Engineer: A tryptophan sits in a loop at this site on the HAD domain-containing protein from Xanthocytophaga, offering its broad ring to a 63-residue minibinder.

The target sequence is: MINKPENTSVRPWHILLDIDGVFITTPIWKPDMLHEDGYSDFCQDCVQNFNELVQQIDARIIVTSSRRYTKTKEELALIFQNRGIFTPIGALLPIYENVNNRKEELTLFILQNMYEKYLIIDDDLSLHELEPAIKQNCIITTYSKGFNKEALVAAQLLISG

The starting binder is: MPDFNPENPTAAEMAEQFIANVERFLREHAATPEQRRRFMNRKADMFVDDLEEILRRLREEQQ

Modelled complex:
Amino acid sequence: MINKPENTSVRPWHILLDIDGVFITTPIWKPDMLHEDGYSDFCQDCVQNFNELVQQIDARIIVTSSRRYTKTKEELALIFQNRGIFTPIGALLPIYENVNNRKEELTLFILQNMYEKYLIIDDDLSLHELEPAIKQNCIITTYSKGFNKEALVAAQLLISG
Amino acid sequence: MPDFNPENPTAAEMAEQFIANVERFLREHAATPEQRRRFMNRKADMFVDDLEEILRRLREEQQ
């Protein structure tokens, strides 16, 4: 165990993961496609791309979606599993009282946790204003495209380097 | 399907669905009025884009 090669890490990647604009790309005007469990379905291409990414690493999901305000970690885990995502959810992003946007939420969380390896996947435009040291770990998606092949390639480059 | 055809909706049907979907998103993404306001502020550009598409189609479909 402690004699691993120097390029092998024993710490997982922590993926700070949004849902809307990542897996759910349906225009607002269009009715939801519902999965058989009654919750919104995910874009299958985005799910496949995400699963391709996490096959390359030991990953834990940190759910950052505002859907965490109305669902528990266990409910979100079941929602993910029903749609083919079996990467474990290690945590939900805390609910901060005095933040104004996603940039502030993620900055506080990263500074509080000091993860060695993390990745942010999110469509929020405030993330373009992240401090450079944090932004270099961020894949900012376009809402209508989600975690598409372009986002997957960017994420793969990030975890390789 | 009593209110619209999701495969080929009219612009009026799109507008009604947009309002219903915004209400659903607010229920799904917020437990408090403050959380509702924050969600709307974060997604404002997305809501505007969809609304502009609906308005364009309404003008195209006018008698």

Analyst: That tryptophan is target W29, between I28 and K30. Nearby is a more polar patch around target S66 and R67, and the binder meets the site with two helices. All structures and binding effects here come from computer prediction, not laboratory measurement.

Engineer: Binder Q35, in helix 2, rests against target Y69. What does Q35I do?

Analyst: Predicted binding is reduced. The candidate has no reliable placement on the target, so its contacts cannot explain why. The starting binder remains the working design.

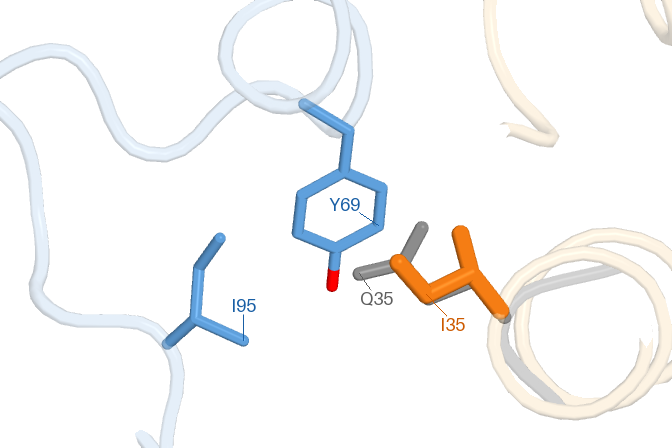
Q35I beside target Y69 and I95, with the old side chain gray, the new one orange and target residues blue. The close-ups each come from a single predicted structure, whose polar contacts are dashed; some don't hold up in repeat predictions, and the text doesn't count them.

Engineer: Binder F39, also in helix 2, only grazes target S66. How about F39Q?

Analyst: The predicted effect is positive, and F39Q enters the working design. Glutamine hydrogen-bonds to S66, although binder F18 loses contact with target I28 and binder K43 loses its salt bridge to target D123. An amide probably suits the serine better than a ring that cannot hydrogen-bond.

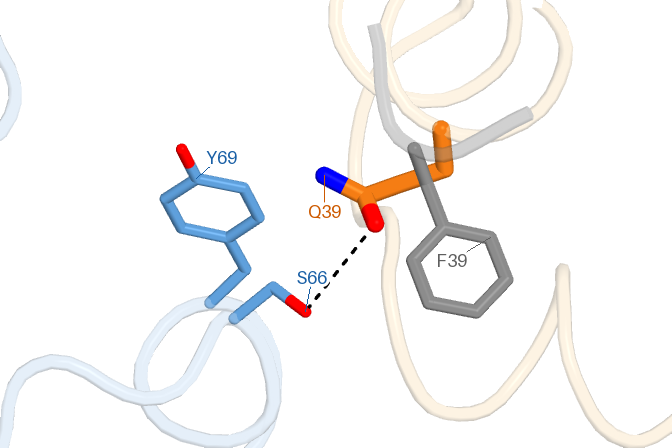
F39Q with target S66 and Y69.

Engineer: In helix 1, binder F25 lies against target I28. What happens with F25L?

Analyst: This candidate is expected to be a weaker binder. Leucine keeps no lasting contact with the target, perhaps because it is too short to reach I28 in this arrangement. F25 stays.

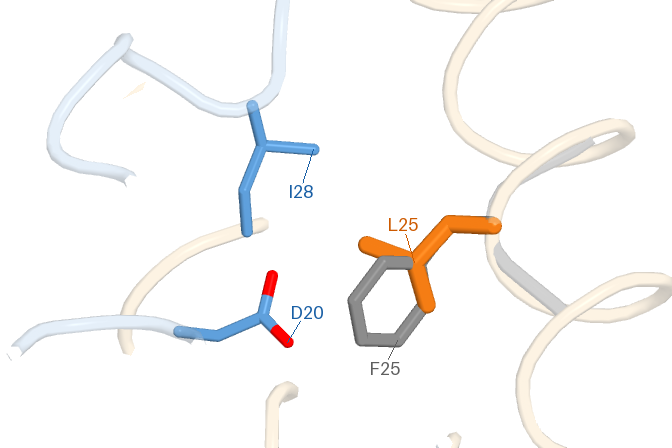
F25L with target D20 and I28.

Engineer: Binder Q17, in helix 1, now touches target P31. And Q17V?

Analyst: Predicted binding is greatly improved, so the mutation is carried forward. Valine nestles against target W29, K30 and P31. Binder F18 and D50 gain contact with target I28, while binder N21 gives up a hydrogen bond to the W29 backbone. A compact hydrophobic group seems to fit this stretch of loop closely.

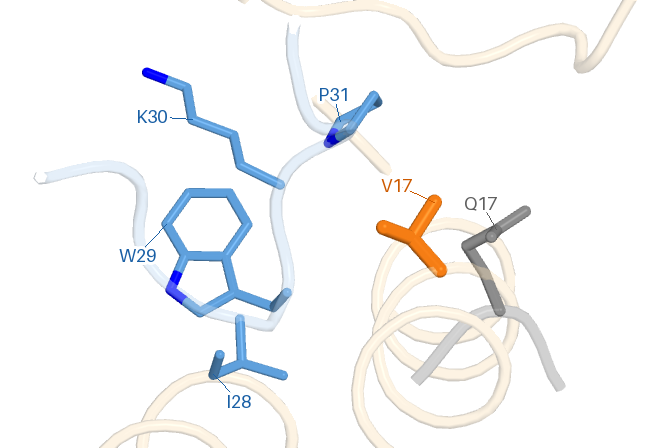
Q17V with target I28, W29, K30 and P31.

Engineer: Binder R42, in helix 2, sits near target R102, another positive charge. What does reversing it with R42E do?

Analyst: Predicted binding is essentially unchanged, and R42 stays. Glutamate lands near negative target D124, and binder R38 now lies close to R102, so one repulsion may simply be traded for others. Hydrogen bonds from binder H29 to target D20 and from R38 to the target Y96 backbone also disappear.

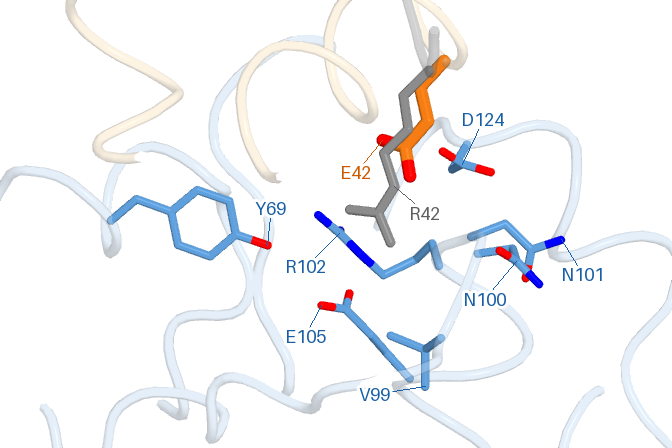
R42E with target residues including R102, E105 and D124.

Engineer: Back to binder Q39, which hydrogen-bonds to target S66. What about Q39L?

Analyst: The predicted effect is strongly negative, and Q39 is kept. No dependable bound arrangement emerges. Still, leucine and the original phenylalanine both lack a polar group and both trail glutamine, which suggests the hydrogen bond matters.

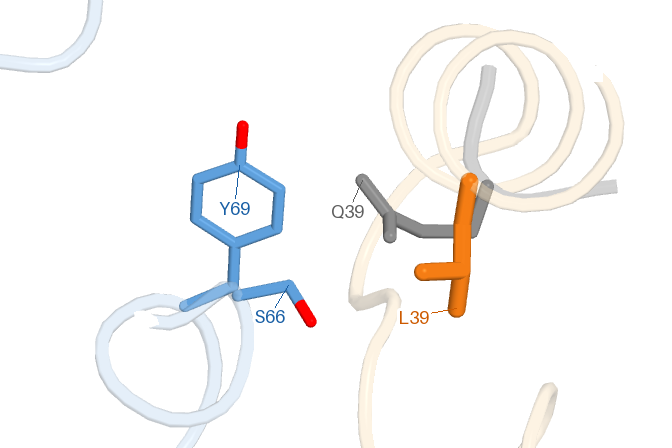
Q39L with target S66 and Y69.

Engineer: Binder F18, in helix 1, contacts target I28 and W29. How does F18W fare?

Analyst: It is predicted to diminish binding, so F18 stays. Tryptophan touches the same residues, but other contacts go: binder F4 with target K30, binder D50 with target I28, and the hydrogen bond from binder R38 to target Y96. The larger ring may nudge its neighbours out of place.

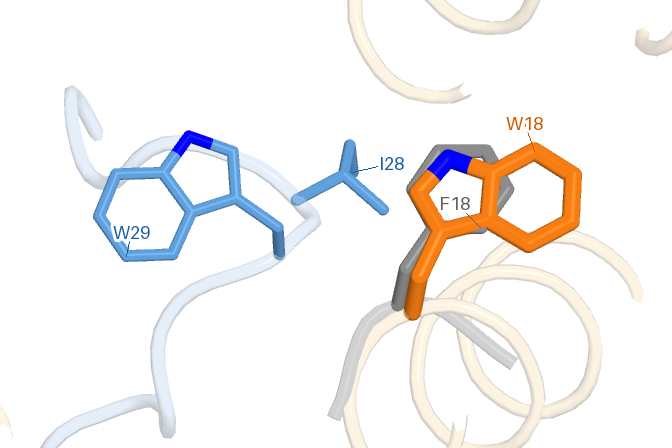
F18W with target I28 and W29.

Engineer: Binder H29, in helix 1, hydrogen-bonds to target D20, S66 and R67, and leans on the latter two. What comes of H29L?

Analyst: A much weaker binder is expected, and the working design keeps H29. The candidate's position is too uncertain to read contacts from. Leucine cannot make histidine's hydrogen bonds, which is a plausible cause.

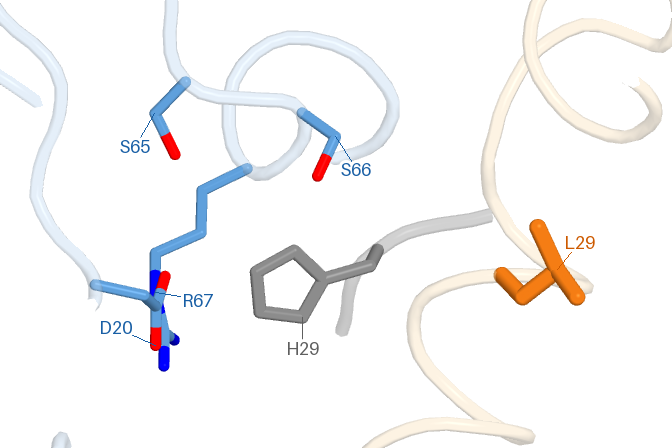
H29L laid onto the earlier design's pose, with target D20, S65, S66 and R67.

Engineer: Binder F47, in helix 2, sits against target I28. And F47W?

Analyst: The predicted effect is neutral, so F47 remains. Tryptophan still touches I28, and binder R42 gains a hydrogen bond to target S66. However, binder M46 loses contact with I28, and binder D50 loses its hydrogen bond to that residue's backbone. The gain and losses may cancel.

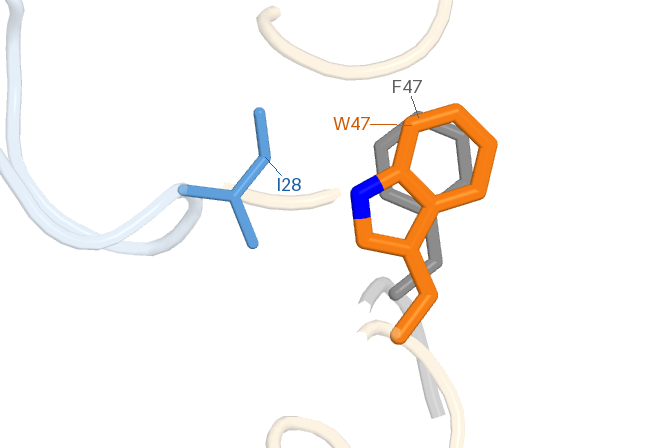
F47W with target I28.

Engineer: That D50, in helix 2, also presses against target I28 and W29. What does D50I give?

Analyst: Predicted binding is reduced, and the mutation is dropped. Isoleucine touches only W29. Binder F4 loses contact with that tryptophan, and the hydrogen bonds from binder H29 to target D20 and binder R38 to target Y96 vanish. A bulky, branched side chain may crowd this spot.

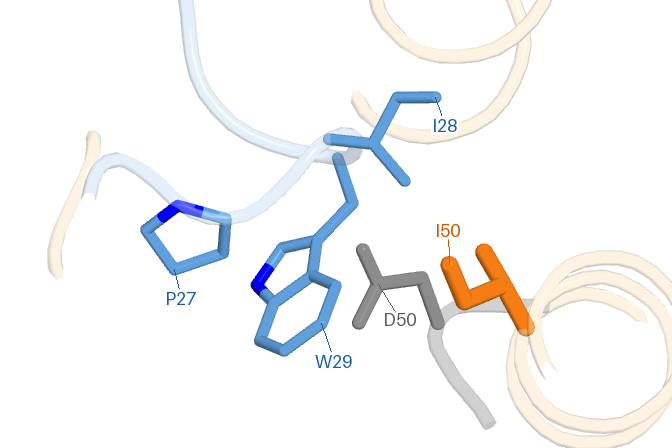
D50I with target P27, I28 and W29.

Engineer: Binder V17 meets target W29, K30 and P31. What about V17L?

Analyst: That is predicted to diminish binding sharply, so V17 stays. Leucine keeps W29 and P31 but misses K30, and binder F4 comes away from that whole stretch. New hydrogen bonds, from binder N21 to the W29 backbone and binder E28 to target Y39, do not compensate. Both leucine and glutamine are longer than valine, so compactness appears to matter here.

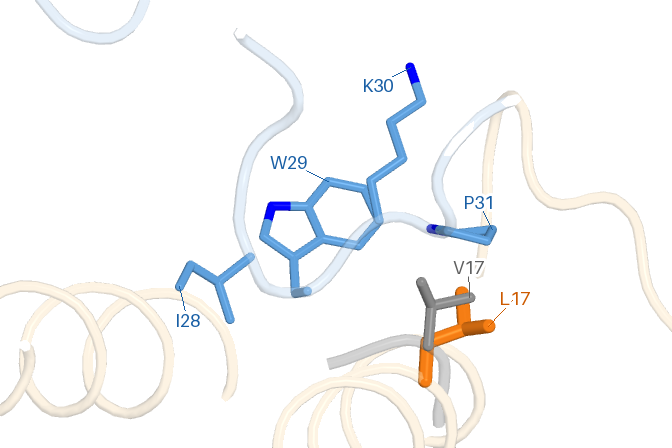
V17L with target I28, W29, K30 and P31.

Engineer: Take binder H29 again, with its bonds to target D20, S66 and R67. How does H29F do?

Analyst: Predicted binding is greatly reduced, and H29 is retained. Phenylalanine still lies against S66 and R67, but without hydrogen bonds. Binder E28 loses its salt bridge to R67 and binder N21 its packing with target I28, though binder K43 pairs with target D123 again. Taken with leucine, this suggests that histidine's nitrogens matter more than its ring shape.

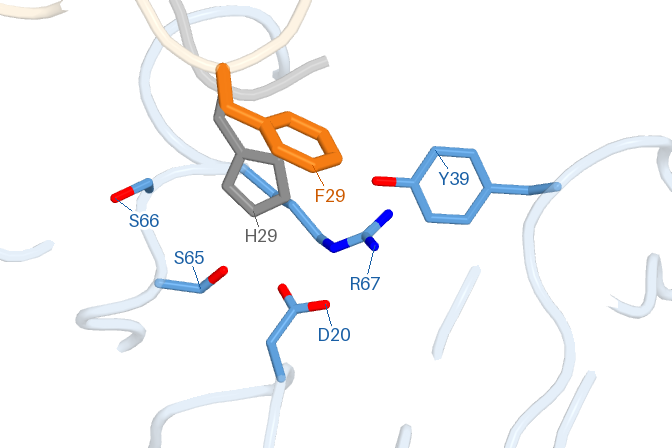
H29F with target D20, Y39, S65, S66 and R67.

Engineer: Binder D50 still touches target I28 and W29 and bonds to the I28 backbone. What happens with D50A?

Analyst: This candidate is expected to be a stronger binder and becomes the working design. Alanine only brushes those residues. Binder V22 gains contact with I28, while binder I54 leaves W29. Since isoleucine goes the other way, the benefit probably comes from small size, perhaps helped by removing a charge beside a hydrophobic surface.

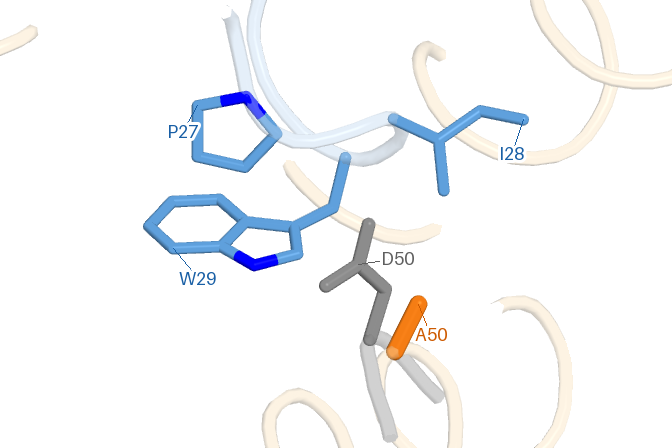
D50A with target P27, I28 and W29.

Engineer: Binder T10 sits in a loop and has no consistent contact with the target. And T10S?

Analyst: Predicted binding is about the same, and T10 stays. Serine makes no consistent contact either, as might be expected of a conservative swap away from the interface.

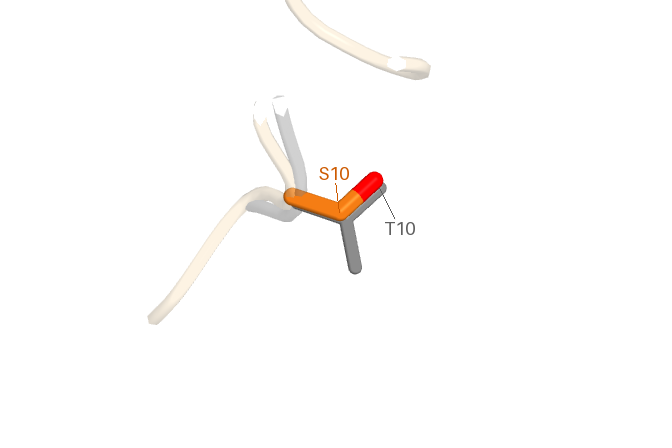
T10S, with no target residue close enough to be drawn.

Engineer: In the current working design, binder F25 only skims target I28. What does F25L do in this setting?

Analyst: This time the predicted effect is neutral, and F25 is kept. Leucine also skims I28. Binder V22 loses its contact there, and binder R38 trades its bond to target Y96 for a salt bridge with target E105. The ring probably has less to lose now, so a mutation's effect can depend on the rest of the design.

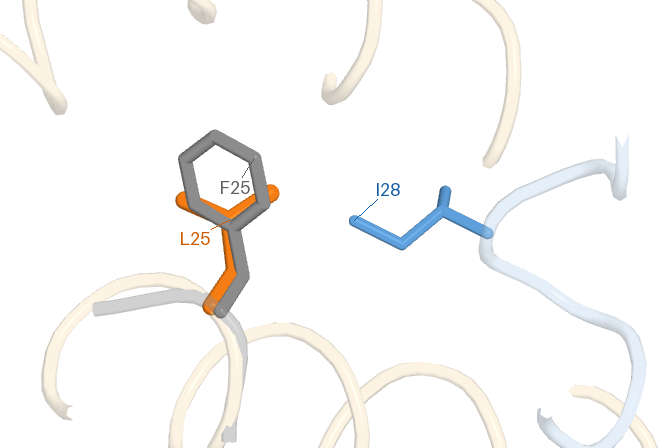
F25L with target I28.

Engineer: Binder E28, in helix 1, forms a salt bridge with target R67 and a backbone hydrogen bond to target T70. What about E28D?

Analyst: It leaves predicted binding practically unchanged, so E28 remains. Aspartate keeps both interactions, suggesting that either length of acidic side chain can reach R67.

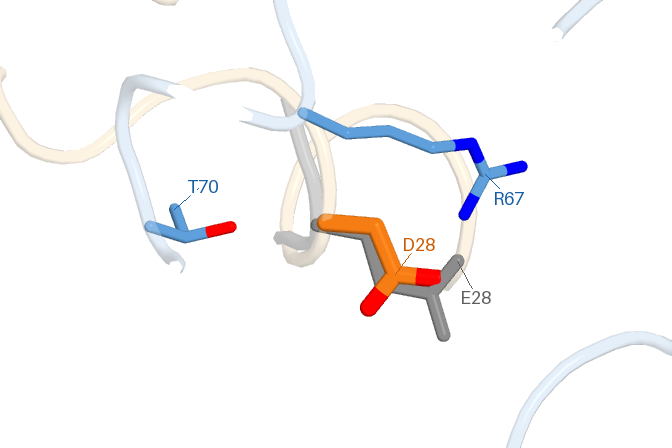
E28D with target R67 and T70.

Engineer: Which design comes out best overall?

Analyst: The one carrying Q17V+F39Q+D50A. It is expected to be a much stronger binder than the start, and its interface is predicted with confidence.

Its sequence is: MPDFNPENPTAAEMAEVFIANVERFLREHAATPEQRRRQMNRKADMFVDALEEILRRLREEQQ

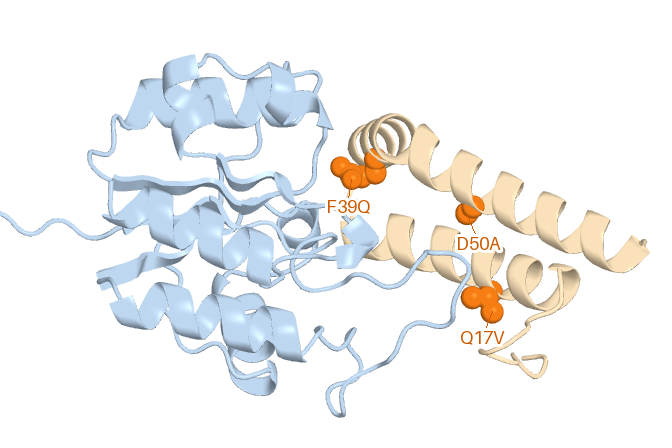
The whole final complex, with the target pale blue, the binder pale orange and the side chains that differ from the start as orange spheres.

Engineer: So what does this target want from a binder?

Analyst: The predictions favor a close hydrophobic fit around the target loop from I28 to P31. Binder F4, M14, V17 and F18 gather around target W29, while F18, V22 and F47 cover target I28 and binder N21 hydrogen-bonds to the loop's backbone. Size counts here: compact valine at binder position 17, phenylalanine over tryptophan at 18, and small alanine at 50.

Around target S66 and R67, the predictions favor polar partners: binder H29 and Q39 for hydrogen bonds to the serine, with an acidic residue at 28 pairing with the arginine. Binder Q35 is preferred to isoleucine against target Y69. The mutations tried at binder 10, 42 and 47 make little predicted difference. What the predictions disfavor is leucine at 17, extra bulk at 18 or 50, and purely hydrophobic side chains at binder 29 or 39.